The target, a Rap1a immunity protein domain-containing protein from Nitrobacteraceae, presents a site where acidic, basic and hydrophobic side chains lie close together. A binder must cover the nonpolar surface without stranding a charge.

Target sequence (possibly a single domain): MSHTGGWCRRWLLVLALSSGPLLATAGWQVLQAESQKAKIVGLGATTCQRFSDDVKANPVLRRDYLAWAQGFMSGIILSRPPGVDEGLDLAPVTFDLVGQLHFLEDHCAQNAALDFSDAVEALYKRLRKEGRT

Starting minibinder, 72 residues: SEKERRQRRALAIIAEKAEEILEILENADDDDDENEIRAAVLDTADEMYDIAKDNELPDYIIEAIAKFILSL

Folding the sequences together gives this model.
Amino acid sequence: MSHTGGWCRRWLLVLALSSGPLLATAGWQVLQAESQKAKIVGLGATTCQRFSDDVKANPVLRRDYLAWAQGFMSGIILSRPPGVDEGLDLAPVTFDLVGQLHFLEDHCAQNAALDFSDAVEALYKRLRKEGRT
Amino acid sequence: SEKERRQRRALAIIAEKAEEILEILENADDDDDENEIRAAVLDTADEMYDIAKDNELPDYIIEAIAKFILSL
């Protein structure tokens, strides 16, 4: 019942994981037929233009896109060969999450036709470079 | 030093923007569009973040602003 908990419930009408309200058919988030070839799903499959329009119209969506980005990058790390990127910090003090959001917003503004997942891949490369310094 | 003067001026500006956020929240009521209120607060908080980064304020201040932004 913390203020955070109660506050989140009242605001969740807007914050609802817009990609997730299909929990009644929850199969797509877990069981989508990824069978024939890998496809990006969820918010990462949208275009950079759509991302830019979404966060302009409803700033709370920035957190949904960031959460998707973090999950995707965590997946990249886990898919790497053993020892590669294993200790990569995805939230370094020198390039914090707000800075990462600004990076995604700037990247997508300059690359409207790309997918949001492409911007997240660029962010991942930037974080690897940050981790080496 | 000049860095210290720059940091003090940046802190004063950030404090003014924090007061603007409090005023926005105090003046909001149930009839207001929640997204517009959130956007106005976020715009001001983003300014605070940029000022803190640009003026090289201590990390704990930048992190506090960033945490606030992400909580909205």
């Amino acid at each position: 019942m913390s203020h955070t908990g109660g506050w989140c419930r009242r605001w969740l009408l807007v914050l609802a994981l817009s990609s997730g309200p299909l929990l009644a058919t929850a199969g797509w988030q877990v069981l989508q037929a990824e069978s024939q070839k890998a496809k990006i799903v969820g918010l990462g499959a949208t275009t950079c233009q759509r991302f830019s329009d979404d966060v302009k119209a409803n700033p709370v969506l920035r957190r949904d896109y960031l959460a998707w980005a973090q999950g995707f990058m965590s997946g990249i790390i886990l898919s790497r060969p053993p020892g590669v990127d294993e200790g990569l910090d995805l939230a370094p003090v020198t390039f914090d999450l707000v800075g990462q959001l600004h990076f995604l917003e700037d990247h997508c503004a300059q690359n409207a036709a790309l997918d949001f997942s492409d911007a997240v891949e660029a962010l991942y490369k930037r974080l690897r470079k940050e981790g080496r310094t | 030093s000049e860095k210290e003067r720059r940091q003090r001026r940046a802190l004063a500006i950030i404090a003014e923007k924090a007061e603007e956020i409090l005023e926005i929240l105090e003046n909001a009521d149930d009839d207001d569009d929640e997204n517009e209120i959130r956007a106005a607060v976020l715009d001001t908080a983003d300014e605070m973040y940029d000022i803190a980064k640009d003026n090289e304020l201590p990390d704990y201040i930048i992190e506090a602003i960033a945490k606030f932004i992400l909580s909205l």

All structures and outcomes here are computed, and no affinity is measured. Substitutions are always in the binder, and each variant is compared with the parent sequence, the best design up to that point. The starting design has no reliably modelled position on the target.

## Variant 1

With Glu34Val, Asn35His and Arg38Ile in helix 2, the binder is predicted to bind worse. Neither parent nor variant docks convincingly, so contacts cannot explain the loss.

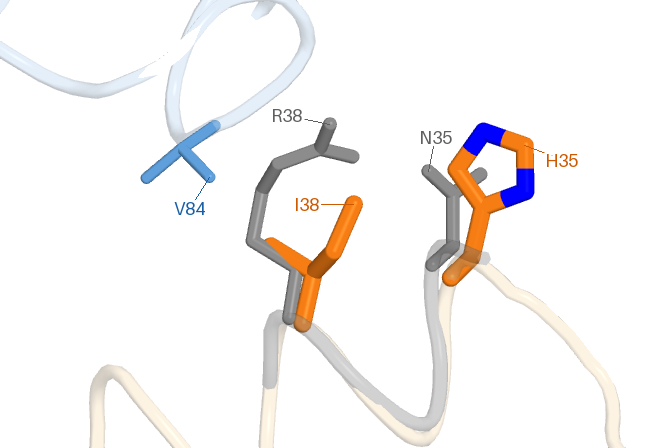
Arg38Ile and Asn35His near target Val84, with the old binder laid onto the new pose; old side chains are gray, new ones orange and target residues blue. Dashes in these pictures mark polar contacts in a single prediction; the discussion ignores those that don't recur across predictions.

## Variant 2

According to the model, Glu63Tyr with Ala66His likely diminishes binding. These aromatic additions to helix 3 leave the placement unresolved, and the starting design remains the parent.

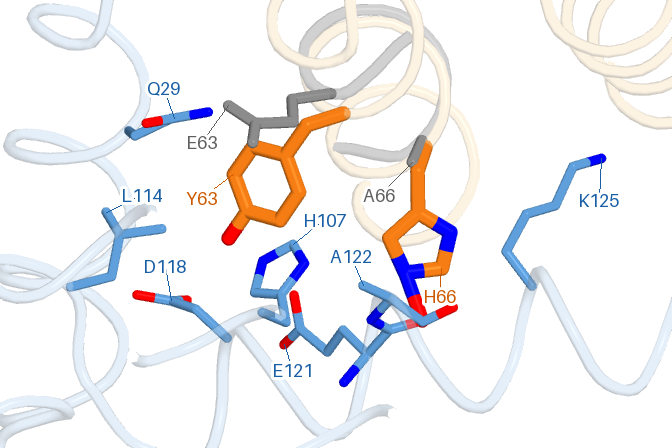
Ala66His and Glu63Tyr near target His107, Asp118 and Glu121, with the old binder laid onto the new pose.

## Variant 3

Carrying Tyr49His and Asp50Arg, the binder is predicted to bind better than the parent sequence. A defined interface appears along helix 2: His49 hydrogen-bonds to target Asp96 and rests against target Val98, while Arg50 grazes target His102. A polar ring and a positive charge plausibly suit this acid-bordered surface, although their contributions are not separated. Both are carried forward.

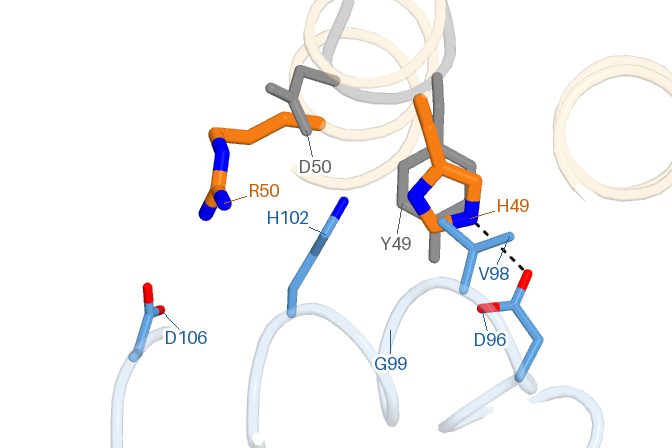
Tyr49His and Asp50Arg with target Asp96, Val98, His102 and Asp106.

## Variant 4

For Ala66Pro, the prediction is much weaker binding. Ala66 lies against target Val98 in the parent, whereas the variant has no dependable placement. Proline lacks a backbone NH and probably distorts helix 3 where it meets the target.

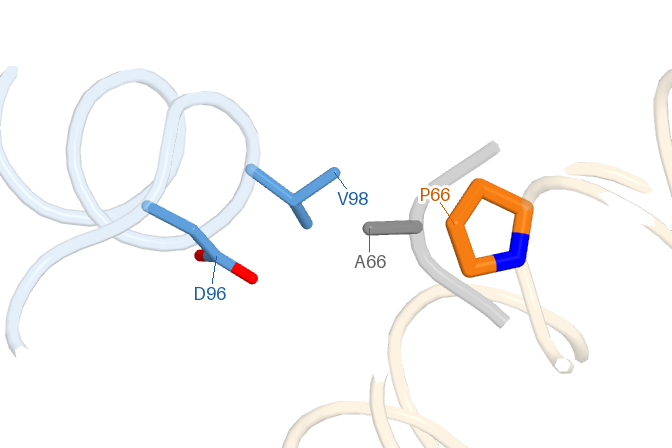
Ala66Pro, laid onto the earlier pose, beside target Asp96 and Val98.

## Variant 5

Asp46Leu with Arg50Lys is flagged for a large predicted affinity loss. In the parent, Asp46 forms a salt bridge with target Arg62 and both hydrogen-bonds to and lies against target His102, despite the like charge of target Glu105 nearby. Arg50 only brushes that histidine. The variant no longer docks reliably. Losing the carboxylate is the likelier cause, since lysine preserves the charge at 50, but neither change is isolated.

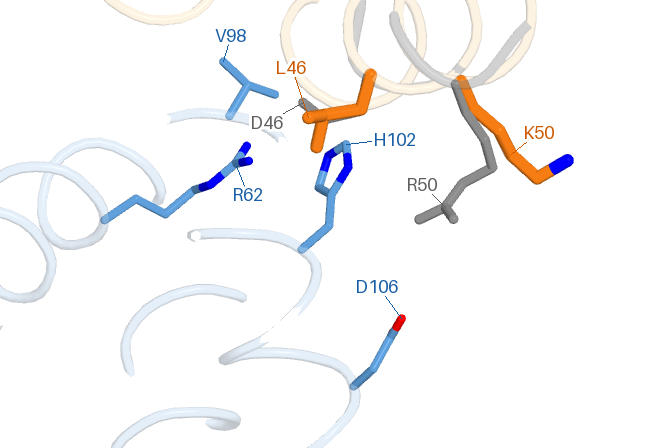
Asp46Leu and Arg50Lys, laid onto the earlier pose, with target Arg62, His102 and Asp106.

## Variant 6

The Arg9Glu, Ala66Ser variant binds better in the model. Ser66 keeps the contact with target Val98 and adds a hydrogen bond to target Asp96, while His49 and Arg50 settle against target His102. Position 9, in helix 1, has no persistent contact either way. The small hydroxyl is therefore the more direct explanation, though untested alone. Both substitutions are kept.

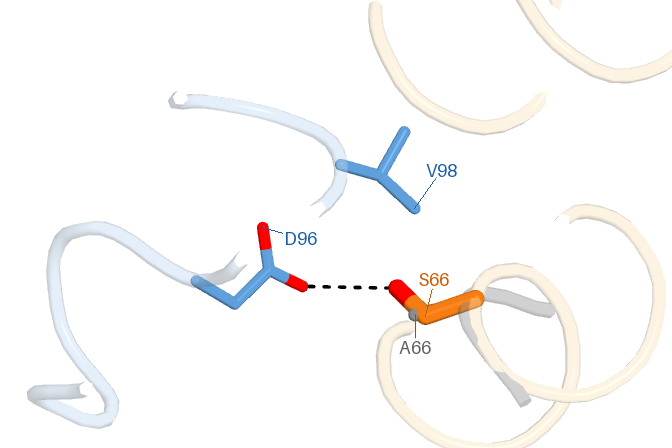
Ala66Ser beside target Asp96 and Val98.

## Variant 7

The model indicates that Lys53Ser likely enhances binding. This helix 2 substitution removes a hydrogen bond to the backbone of target Thr94 and supplies no steady replacement. The binder shifts, with Arg38 leaving target Val60 and Asp59 leaving target Val93. These losses do not explain the gain, but Ser53 joins the parent sequence.

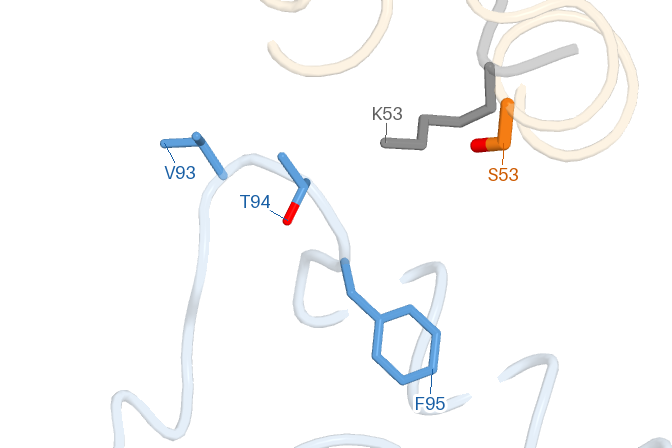
Lys53Ser near target Val93, Thr94 and Phe95.

## Variant 8

With Asp46Ile and Ile62Thr, the binder is expected to bind far worse than its parent. Ile46 touches target Arg62 but cannot reproduce the salt bridge or the hydrogen bond to target His102. Binder position 62 skims target Asp96 before and after.

In the shifted pose, Asp43 takes over the salt bridge and His49 trades its packing against target His102 for a hydrogen bond, but Ser66 and Leu70 leave target Val98. Together with variant 5, this suggests that position 46 needs its carboxylate.

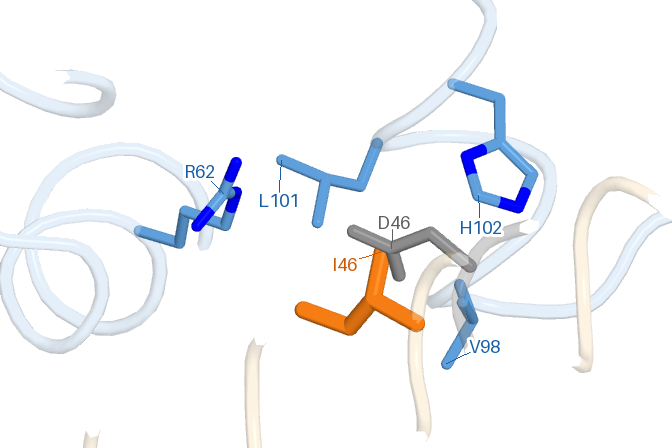
Asp46Ile with target Arg62, Val98, Leu101 and His102.

## Variant 9

For Arg8Ala with Glu63Ala, the forecast is better binding. Position 8 makes no lasting contact in either form. Glu63 has none either, but Ala63 lightly meets target Asp96 as the pose adjusts. Removing an acid near that aspartate may relieve repulsion, although the pair is not separated. Both alanines are retained.

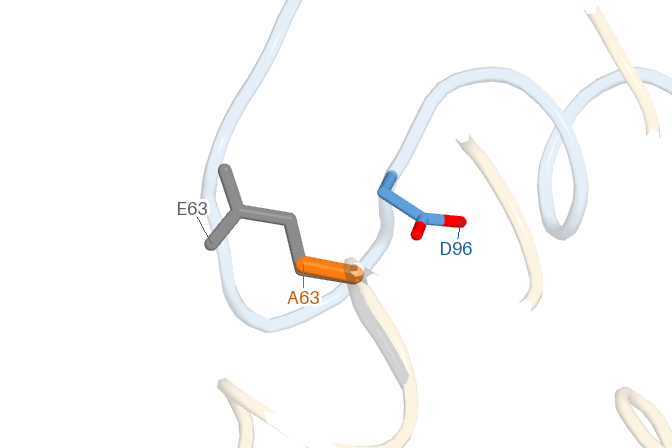
Glu63Ala near target Asp96, with the old binder laid onto the new pose.

## Variant 10

Leu42Trp with Phe68Val signals a large loss in predicted affinity. Leu42 sits against target Pro59, and the bulkier tryptophan also reaches target Arg62. The binder moves, bringing Ala39 onto target Pro59, while Val68 lacks the contact Phe68 makes with target Leu15. Crowding at 42 or the missing ring at 68 could each be responsible.

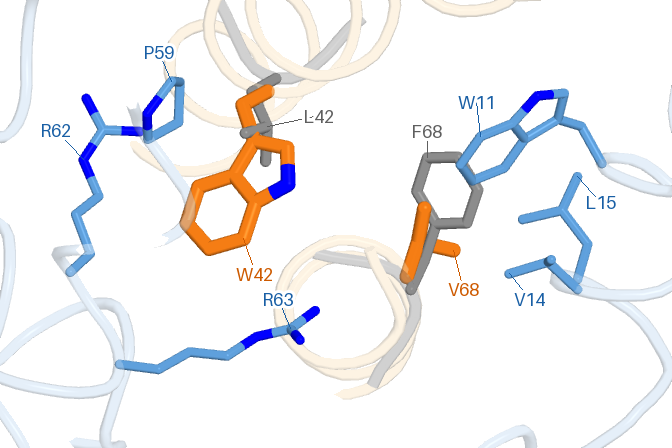
Leu42Trp and Phe68Val with target Leu15, Pro59 and Arg62.

## Variant 11

The Arg50Ile, Leu70Glu variant binds far worse in the prediction. In the parent, Arg50 lies along target His102 and forms a salt bridge with target Asp106. Leu70 covers target Val98, and its backbone hydrogen-bonds to target Arg63. The variant cannot be placed with confidence, plausibly because it both deletes an ion pair and puts a charge against a hydrophobic side chain.

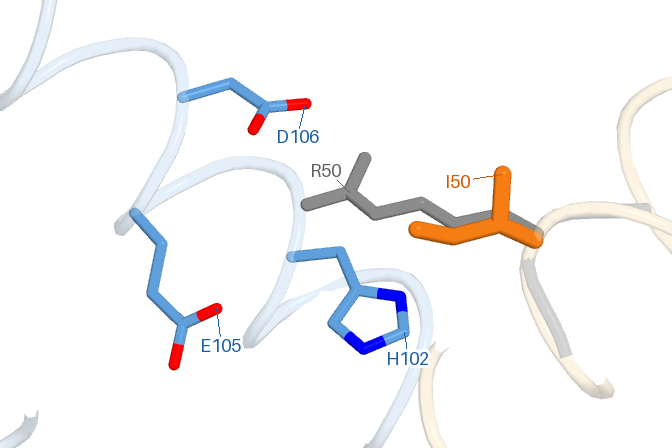
Arg50Ile, laid onto the earlier pose, with target His102, Glu105 and Asp106.

## Variant 12

By the model's account, Leu42Ala likely diminishes binding sharply. The leucine's contact with target Pro59 gives way to an unresolved pose. In this parent sequence, the larger side chain may help seat helix 2.

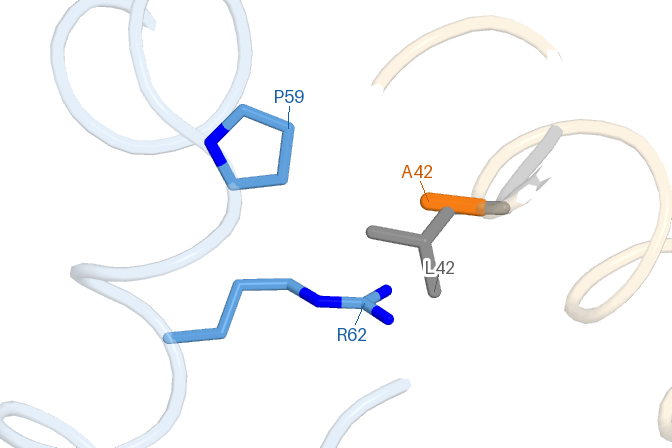
Leu42Ala, laid onto the earlier pose, near target Pro59 and Arg62.

## Variant 13

Carrying Leu22Ala and Asp59Gln, the binder is predicted to bind much like its parent. Position 22 loses only a glancing contact with target Leu15. Asp59, by now back against target Val93, is replaced by a glutamine that does the same, so its charge seems dispensable. The parent is unchanged.

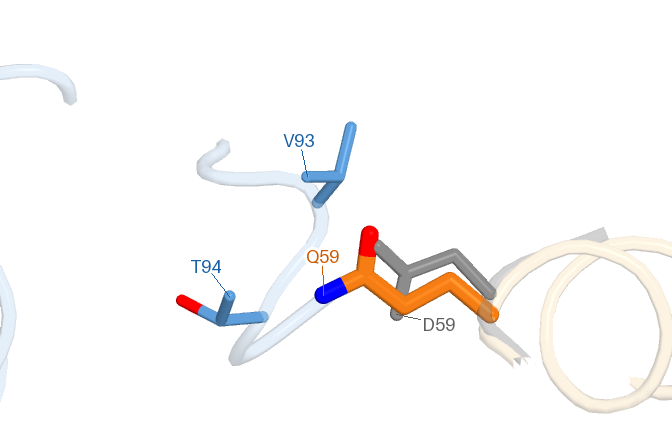
Asp59Gln beside target Val93 and Thr94.

## Variant 14

For Tyr60Ser, the expectation is little change in binding. Neither side chain at this helix 3 position steadily engages the target, and the substitution is not kept.

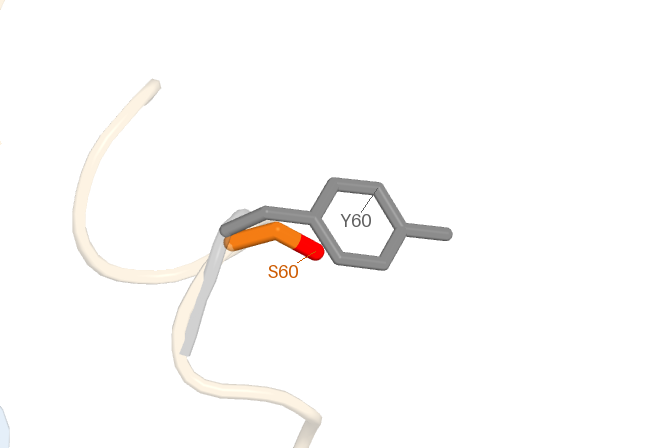
Tyr60Ser, with no target residue close enough to be drawn.

## Variant 15

Ile69Tyr is flagged for a steep drop in computed affinity. Tyrosine still touches target Val98, as isoleucine does, but the binder shifts and Ser66 and Leu70 lose that valine. New contacts from Ala39 and Asp43 to target Pro59, and from Leu42 to target Val60, do not compensate. The ring appears too bulky to share the valine with its neighbors.

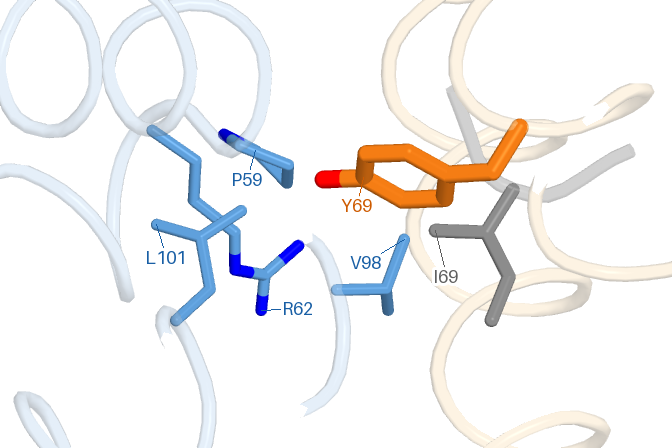
Ile69Tyr with target Pro59, Arg62, Val98 and Leu101.

## Variant 16

The Leu11Glu, Leu22Ala, Lys67Ser variant binds about the same in the model. Positions 11 and 67 have no consistent contact before or after, and position 22 again gives up only its faint touch on target Leu15. The parent stands.

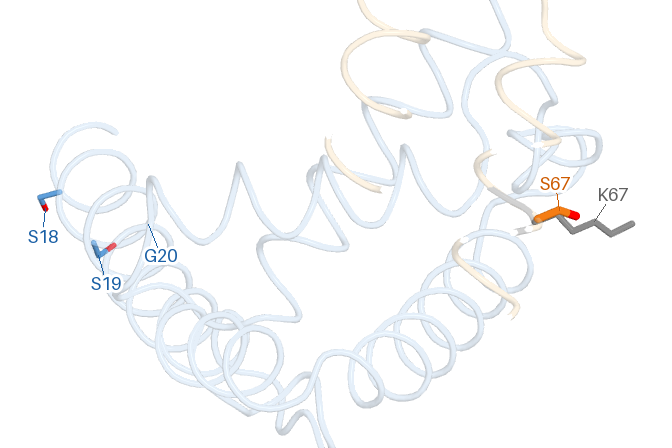
Lys67Ser near target Ser18, Ser19 and Gly20.

## Variant 17

The model suggests that Leu22Ala, Leu42Ala and Thr44Val together likely enhance binding. Ala42 keeps the contact with target Pro59, and Arg38 and Ala39 join it there. Ala22 loses the marginal contact with target Leu15, and position 44 has no stable contact as threonine or valine.

Because Leu42Ala alone is strongly unfavorable, its effect evidently depends on its companions. Val44 might alter the binder's internal packing so that a small residue at 42 permits a closer approach, but no variant isolates it. All three substitutions are kept.

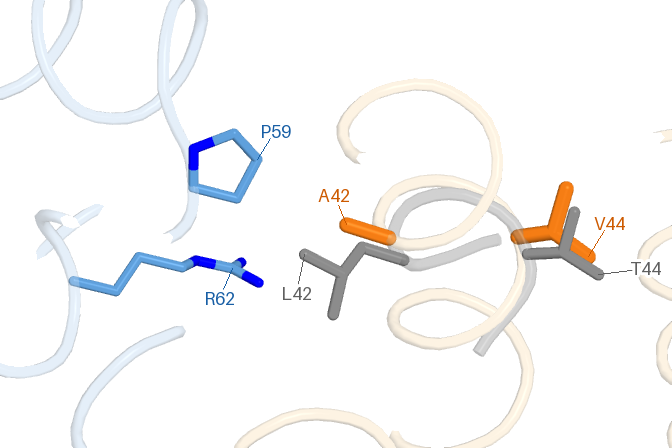
Leu42Ala and Thr44Val near target Pro59 and Arg62.

## Final design and site preferences

Variant 17 is the best design overall, with a confidently modelled interface and far better predicted binding than the start. It carries Arg8Ala, Arg9Glu, Leu22Ala, Leu42Ala, Thr44Val, Tyr49His, Asp50Arg, Lys53Ser, Glu63Ala and Ala66Ser.

Final sequence: SEKERRQAEALAIIAEKAEEIAEILENADDDDDENEIRAAVADVADEMHRIASDNELPDYIIAAISKFILSL

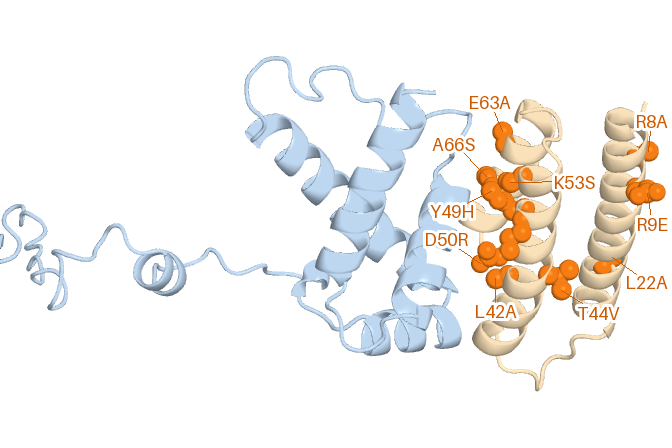
The final complex, with the target pale blue, the binder pale orange and side chains that differ from the start as orange spheres.

On binder helix 2, the predictions favor an acid at 46 for target Arg62 and His102, a histidine at 49 for target Asp96, Val98 and His102, and an arginine at 50 for target Asp106. Arg38, Ala39 and Ala42 cover target Pro59, with alanine at 42 favored only alongside Ala22 and Val44.

On helix 3, they favor close packing around target Val98, with a small hydrogen-bond donor at 66 that reaches target Asp96 and aliphatic side chains at 69 and 70. They disfavor proline at 66 and a bulky ring at 69. Judging from combined substitutions, they also disfavor hydrophobic replacements at 46 or 50, tryptophan at 42, a small residue at 68 and acids at 63 or 70.